Substitutions in an antibody Fv directed at a HicB-like antitoxin

Target, a HicB-like antitoxin domain-containing protein: MNMVKHFKMVIEKHSDGYIAYPIGIVGAVVGQGESYEKALSDVKSALNCYVEIFRQDILEHISPVEVFIAETGVTV

Starting Fv: VH: QVQLVQSGAEVKKPGASVKVSCKAFGYTSDKYLIHWVRQAPGQGLEWVGWIPIKYGFTNYAQKFQGRVTMTRDTSISTAYMELSRLRSDDTAVYYCARELVGDGSEVIWGQGTMVTVSS VL: DIQMTQSPSSVSASVGDRVTIACRASESISNDLNWYQQRPGKAPQLLIYAASSLRSGVPSRFSGSGSGTDFTLTINSLQPEDFATYYCQQNYRASRTFGGGTKLEIK

Co-folded model of the target and the binder:
Amino acid sequence: MNMVKHFKMVIEKHSDGYIAYPIGIVGAVVGQGESYEKALSDVKSALNCYVEIFRQDILEHISPVEVFIAETGVTV
Amino acid sequence: QVQLVQSGAEVKKPGASVKVSCKAFGYTSDKYLIHWVRQAPGQGLEWVGWIPIKYGFTNYAQKFQGRVTMTRDTSISTAYMELSRLRSDDTAVYYCARELVGDGSEVIWGQGTMVTVSS
Amino acid sequence: DIQMTQSPSSVSASVGDRVTIACRASESISNDLNWYQQRPGKAPQLLIYAASSLRSGVPSRFSGSGSGTDFTLTINSLQPEDFATYYCQQNYRASRTFGGGTKLEIK
């Protein structure tokens, strides 16, 4: 039976495309694409590879984190 | 038919760096790891590390941490291993090997690259 | 890293003999063990994966057994082309390790 592991994702829109990356992973796992959906699909492919290749060590590479997104203003 | 072709033999002085390449031919999947494994003359096999061809995250044997860097160029199906601060006991044949992710029955080896480190 | 210990380091045998090579892991690796054959001057080639599964094209005289920490490669009815060095390798952890090798010489 497959266990589904959920990852918190950040997807950023830039002028030249989208990038996506999970929070709480040791090492760089990054996806990219010309759209939100392509960047997300790309990072899911990278995550699947990451999970498969770390074998029994995968839980040592996942950090349980709480994530907060806040906005604050400063005078520039 | 899948084939791995490695760059040619290298002779280096202690303290230098070497970069070995491994190019995959005849294969359409990009779901594979490239392992680097070395073998000093008359000695056994020693695993150096791996890198997925599609992604840049790596895993190195502890002995090589800080001296080895593995990279790849997915567009030409080529992986690289660079070893720095060479010393005489780094003299070995360096092999690349391709492992299909999720399929343990498929491991293909390159022909090996002799790296000689001498004064 | 998981340490892999092979024994013996070398063995001499005659054509037709049965040869057994042992491999021991420093911790349980389930059945995540490969056996490689390396003929002189050649790259290694995969013989057995998952402890006991023969790679396609490997003669049936080769067999692997074991799980956990103790594993065995057996060659029944040894042939001249079987002279080589044999390595076990664990792939249970992300970091792979090889055994020290067993050199098989044919008398």
């Amino acid at each position: 039976m497959n266990m589904v592991k959920h990852f918190k994702m950040v997807i950023e829109k830039h002028s030249d495309g989208y990038i996506a990356y999970p929070i709480g992973i040791v090492g760089a796992v990054v996806g990219q694409g010309e759209s939100y959906e392509k960047a997300l699909s790309d990072v899911k492919s990278a995550l699947n590879c990451y999970v498969e290749i770390f074998r029994q060590d995968i839980l040592e590479h996942i950090s349980p984190v709480e994530v907060f997104i806040a906005e604050t203003g400063v005078t520039v | 038919q899948v084939q791995l072709v490695q760059s040619g033999a290298e002779v280096k002085k202690p303290g230098a760096s070497v970069k070995v390449s491994c190019k995959a031919f005849g294969y359409t999947s990009d779901k594979y790891l490239i392992h680097w494994v070395r073998q000093a003359p008359g000695q056994g096999l020693e695993w150096v590390g791996w890198i997925p061809i599609k992604y840049g995250f790596t895993n190195y044997a502890q002995k090589f941490q800080g001296r080895v860097t593995m990279t790849r160029d997915t567009s030409i199906s080529t992986a690289y291993m660079e070893l720095s601060r060479l010393r005489s006991d780094d003299t070995a044949v360096y092999y690349c090997a391709r492992e299909l992710v999720g399929d343990g029955s498929e491991v293909i080896w390159g022909q090996g690259t002799m790296v000689t480190v001498s004064s | 890293d998981i340490q892999m210990t092979q024994s013996p380091s070398s063995v001499s045998a005659s054509v037709g003999d049965r040869v057994t090579i042992a491999c021991r892991a420093s911790e349980s690796i389930s059945n995540d063990l490969n056996w490689y054959q390396q003929r002189p001057g050649k790259a290694p080639q995969l013989l057995i994966y998952a402890a006991s599964s023969l790679r396609s094209g490997v003669p049936s005289r080769f067999s692997g057994s074991g799980s956990g920490t103790d594993f065995t490669l057996t060659i029944n009815s040894l042939q001249p082309e079987d002279f080589a060095t044999y390595y076990c390798q664990q792939n249970y952890r992300a970091s792979r390790t090889f055994g020290g090798g067993t050199k098989l010489e044919i008398k």

The site comprised helical target residues, including A46, C49, Y50, E52, I53, F54 and D57, and the loop residues V29, R55 and Q56. Heavy-chain L33, W50, P52, F57 and V101 gathered around target I53, while heavy-chain Y55 lay against A46 and C49. Light-chain CDR-L3 met the more polar stretch from R55 to D57.

Numbering is sequential along each chain, and residues without a heavy-chain or light-chain label belong to the target. Each design was made from, and compared with, the best one so far, called the template. All structures and outcomes were predicted computationally, and none was tested by experiment.

Heavy-chain F57→H, in CDR-H2, was expected to hurt severely. The phenylalanine had rested against V29, Y50 and I53, whereas the histidine design could not be placed reliably on the target. A smaller, more polar ring probably suited this hydrophobic patch poorly.

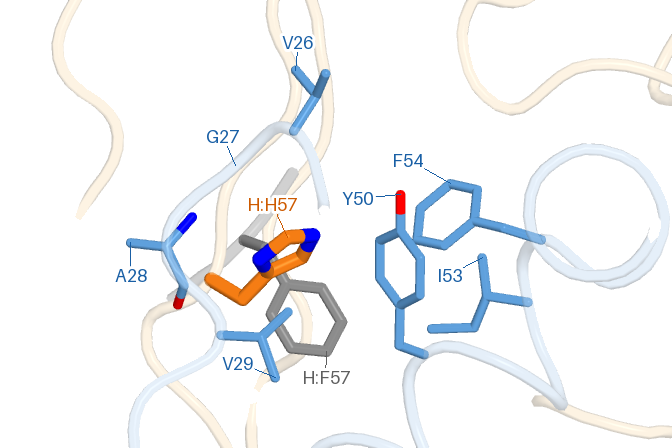
Heavy-chain F57→H beside target V29, Y50 and I53, with the old side chain gray, the new one orange and target residues blue. These views use one predicted model apiece and draw its polar contacts as dashes; a bond that most other predictions lack is treated as absent in the text.

Heavy-chain G102→R + light-chain Y92→Q + light-chain R93→N was expected to give a weaker binder. In the template, the glycine had grazed E52, the tyrosine had lain against Q56, and the arginine had formed a salt bridge with D57. Removing that charge pair may have mattered, but no dependable complex emerged and the three effects could not be separated.

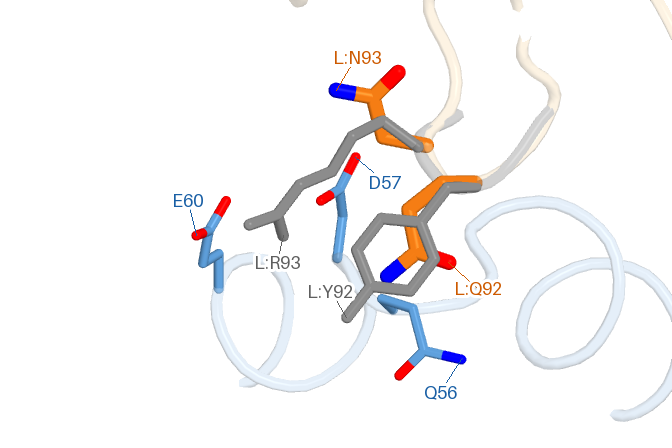
Light-chain Y92→Q + R93→N, overlaid on the template's pose, near target Q56, D57 and E60.

Light-chain R55→Q, in CDR-L2, was expected to make little difference. Neither side chain kept a steady contact with the target. Elsewhere, heavy-chain F57 reached C49 and the heavy-chain G102 backbone hydrogen-bonded to target R55, without evident benefit. The template was retained.

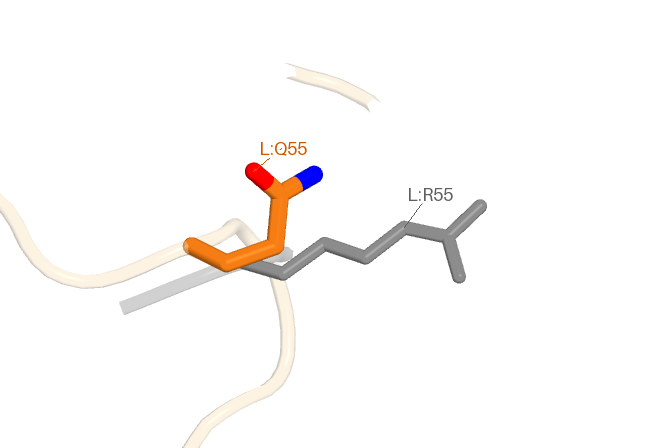
Light-chain R55→Q, with no target residue near enough to be drawn.

With heavy-chain L33→Y, in CDR-H1, predicted binding stayed about the same. The tyrosine preserved the leucine's contact with I53, extended to C49 and E52, and hydrogen-bonded to the latter. Among other shifts, heavy-chain V101 gained C49 but lost I53, so some packing may simply have been redistributed. The substitution was not kept.

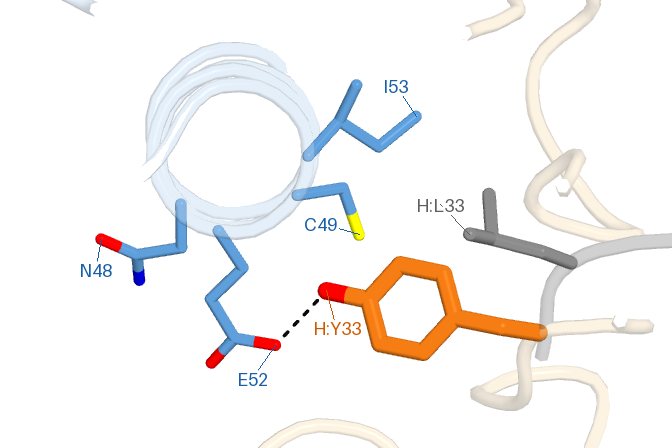
Heavy-chain L33→Y with target C49, E52 and I53.

Heavy-chain G104→Y, in CDR-H3, was expected to help. Where glycine had made no lasting contact, tyrosine hydrogen-bonded to E52 and R55 and lay against the arginine. Its mix of a flat ring and a hydroxyl that can donate or accept hydrogen bonds plausibly suited these oppositely charged residues. Heavy-chain V101 also reached C49, and light-chain Y92 gained a backbone-to-backbone hydrogen bond with Q56. This design became the template.

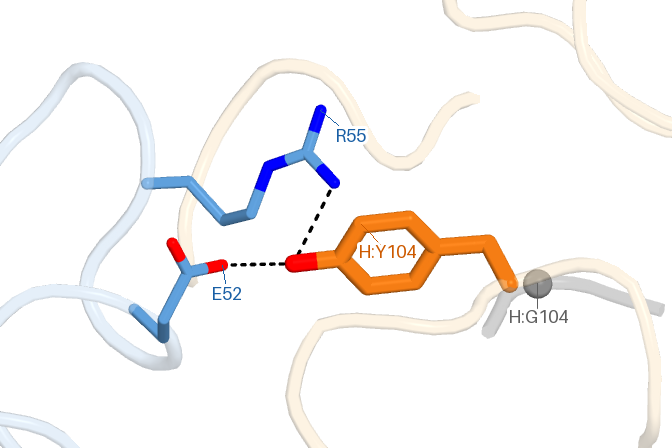
Heavy-chain G104→Y with target E52 and R55.

The design carrying heavy-chain F57→L + light-chain D32→G + light-chain Y92→L was expected to be a much weaker binder. It removed an aromatic ring from V29, A46, Y50 and I53, a salt bridge from R55, and a tyrosine from beside Q56. Both the hydrophobic and polar regions were thus disturbed, and with the binding geometry unresolved, no single substitution could be blamed.

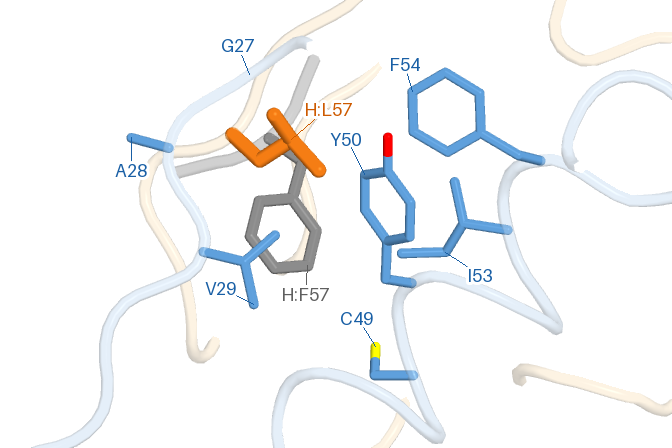
Heavy-chain F57→L among target V29, C49, Y50 and I53.

Heavy-chain G102→N + light-chain D32→E + light-chain R96→T was expected to hurt. The asparagine only brushed E52, as glycine had, and the threonine lost the arginine's marginal contacts with I53 and R55. Glutamate kept the aspartate's charge but not its salt bridge to R55, suggesting that side-chain length mattered there. Heavy-chain Y104 also stopped packing against R55, and the backbone bond to Q56 disappeared, so the cost may have been shared.

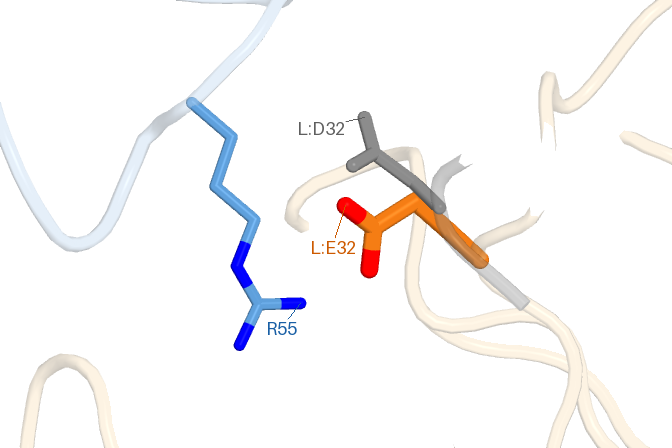
Light-chain D32→E beside target R55.

On its own, light-chain Y92→Q was expected to be neutral, and it was not adopted. Glutamine reproduced both the packing and the backbone hydrogen bond with Q56, which apparently needed no aromatic ring. This pointed to heavy-chain G102→R or light-chain R93→N as the likelier liability in the earlier combination, although the template had since changed.

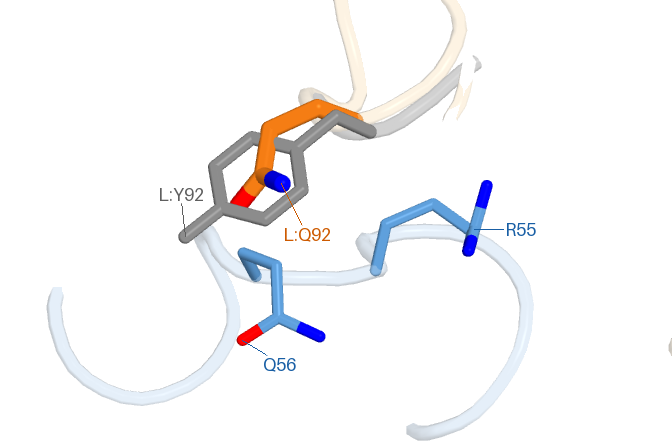
Light-chain Y92→Q with target R55 and Q56.

Heavy-chain Y55→N, in CDR-H2, was expected to weaken binding. The tyrosine had covered A46 and C49 and hydrogen-bonded to the A46 backbone. Asparagine, though polar, was probably too short to do the same, and it held no steady contact. Heavy-chain P52 also lost its packing against I53.

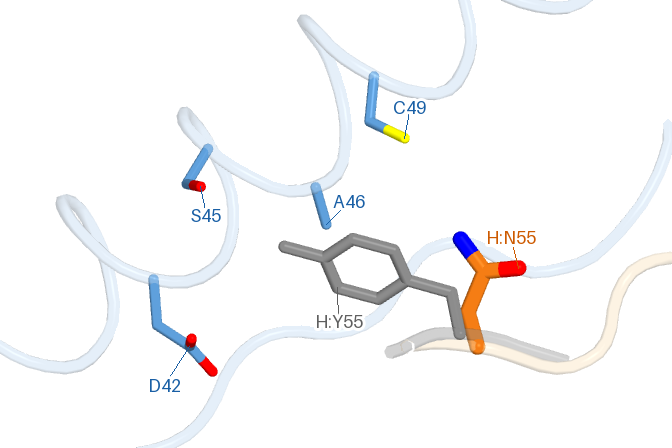
Heavy-chain Y55→N near target D42, S45, A46 and C49.

Heavy-chain F57→W + heavy-chain T58→I + light-chain N91→Y was expected to produce a stronger binder. Tryptophan retained the phenylalanine's partners, added C49 and F54, and hydrogen-bonded to the A28 backbone. The isoleucine gave up a glancing contact with F54, while the tyrosine maintained the asparagine's backbone bond to R55. Heavy-chain K31 also gained a hydrogen bond to S45. The larger indole offered a possible explanation, but its effect was not isolated. All three substitutions entered the template.

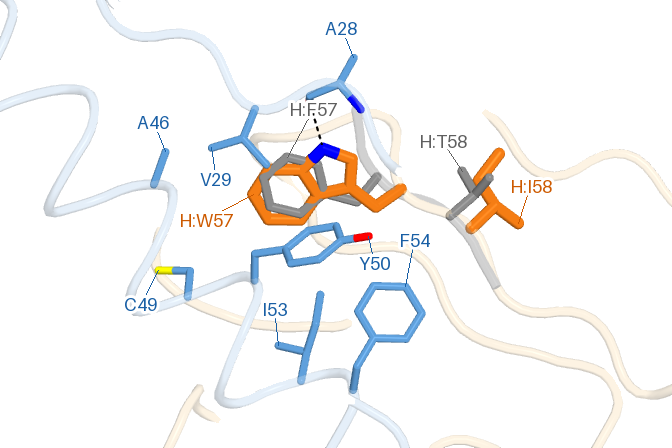
Heavy-chain F57→W + T58→I with target A28, V29, C49, Y50, I53 and F54.

Heavy-chain W50→M was expected to hurt greatly. The tryptophan had spanned I53 and F54, but methionine reached only I53, and a new salt bridge between light-chain R93 and E60 did not compensate. Hydrophobicity alone seemed insufficient at a position where a broad ring could cover both residues.

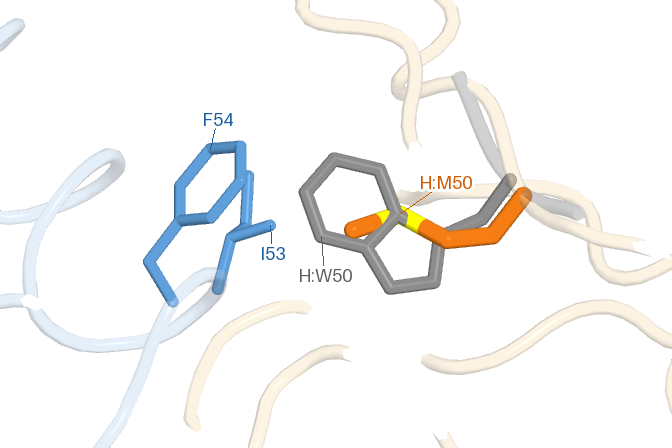
Heavy-chain W50→M against target I53 and F54.

Combining heavy-chain Y104→M + light-chain Y91→V + light-chain R93→N was expected to yield a far weaker binder. Methionine lost the hydrogen bonds to E52 and R55 and scarcely reached the latter. Asparagine still touched D57 but could not form the arginine's salt bridge. Valine preserved the backbone bond to R55, making the two polar losses the more plausible causes. New contacts from light-chain R96 to I53 and R55 did not offset them.

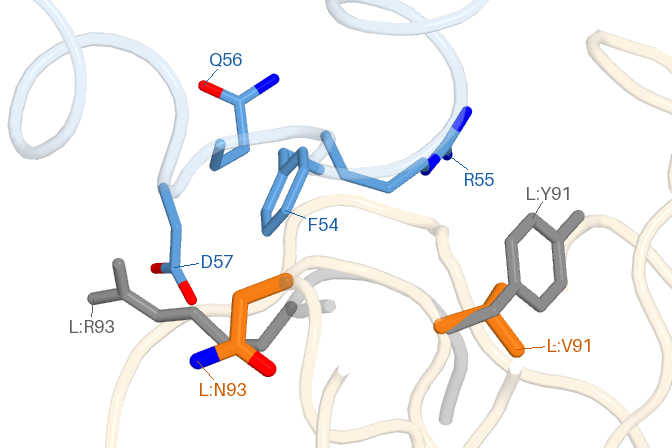
Light-chain Y91→V + R93→N near target F54, R55, Q56 and D57.

Heavy-chain P52→M + heavy-chain W57→F + light-chain A94→S was expected to help. Methionine settled against C49 and I53, where proline had only skimmed I53. Serine kept the alanine's contacts with F54 and D57 and added a side-chain hydrogen bond to D57. The restored phenylalanine gave up A28, C49 and F54, while heavy-chain Y55 gained hydrogen bonds to D42 and S45. Tryptophan was evidently dispensable in this setting, though the credit could not be divided. The whole set was carried into the template.

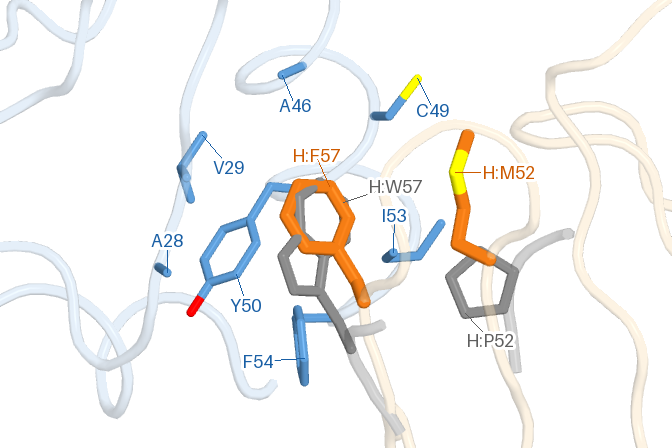
Heavy-chain P52→M + W57→F with target V29, A46, C49, Y50 and I53.

Heavy-chain Y55→V was expected to weaken binding sharply. The tyrosine had hydrogen-bonded to D42 and S45 and lain along S45, A46 and C49, whereas valine merely grazed A28. Heavy-chain M52, F57 and N59 also lost contact with C49, A46 and F54, respectively. As with asparagine, a short side chain seemed unable to reach the helix, and here the surrounding loop appeared to suffer too.

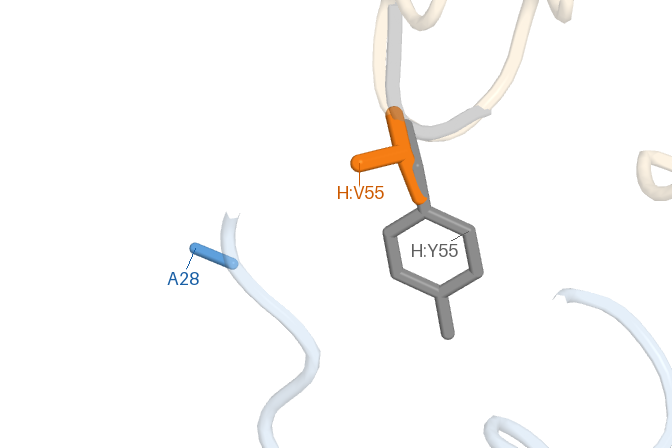
Heavy-chain Y55→V near target A28, with the template overlaid on the new pose.

Heavy-chain L33→Y + heavy-chain Y55→L + light-chain S94→N was expected to hurt badly. The replaced residues had engaged I53, the helix from D42 to C49, and F54 and D57, respectively, but the new complex was too uncertain to interpret. The first substitution had been neutral in an earlier template, so the loss of heavy-chain Y55 was a likelier cause, although the bulkier asparagine may have contributed.

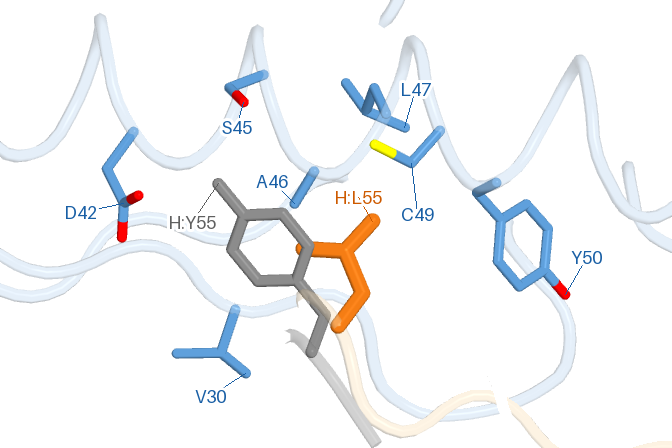
Heavy-chain Y55→L, overlaid on the template's pose, near target D42, S45, A46 and C49.

The best design overall differed from the start by heavy-chain P52→M + T58→I + G104→Y and light-chain N91→Y + A94→S. It was expected to be a much stronger binder than the starting Fv, and its interface was modelled with confidence.

Its sequence was: VH: QVQLVQSGAEVKKPGASVKVSCKAFGYTSDKYLIHWVRQAPGQGLEWVGWIMIKYGFINYAQKFQGRVTMTRDTSISTAYMELSRLRSDDTAVYYCARELVGDYSEVIWGQGTMVTVSS VL: DIQMTQSPSSVSASVGDRVTIACRASESISNDLNWYQQRPGKAPQLLIYAASSLRSGVPSRFSGSGSGTDFTLTINSLQPEDFATYYCQQYYRSSRTFGGGTKLEIK

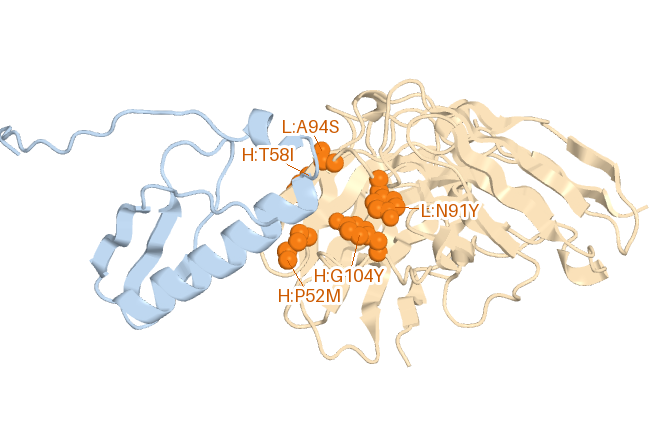
The whole final complex, with the target pale blue, the Fv pale orange and side chains that differ from the start as orange spheres.

Taken together, the predictions favored aromatic cover for the target's hydrophobic helix face: tryptophan at heavy-chain 50 over I53 and F54, phenylalanine or tryptophan at heavy-chain 57 against V29 and Y50, and tyrosine at heavy-chain 55 to combine packing with hydrogen bonds around D42, S45 and A46. Methionine at heavy-chain 52 fitted this core, although it was assessed only in combination.

At the polar edge, they favored tyrosine at heavy-chain 104 for E52 and R55. Combined substitutions gave less direct support to light-chain D32 opposite R55, and to light-chain R93 and S94 at D57. Light-chain 91 and 92 bonded through their backbones and kept those bonds with different side chains. The predictions argued against shrinking the CDR-H2 aromatics to histidine, asparagine or aliphatic residues and against breaking the salt bridges to R55 and D57, and they did not reward every added contact.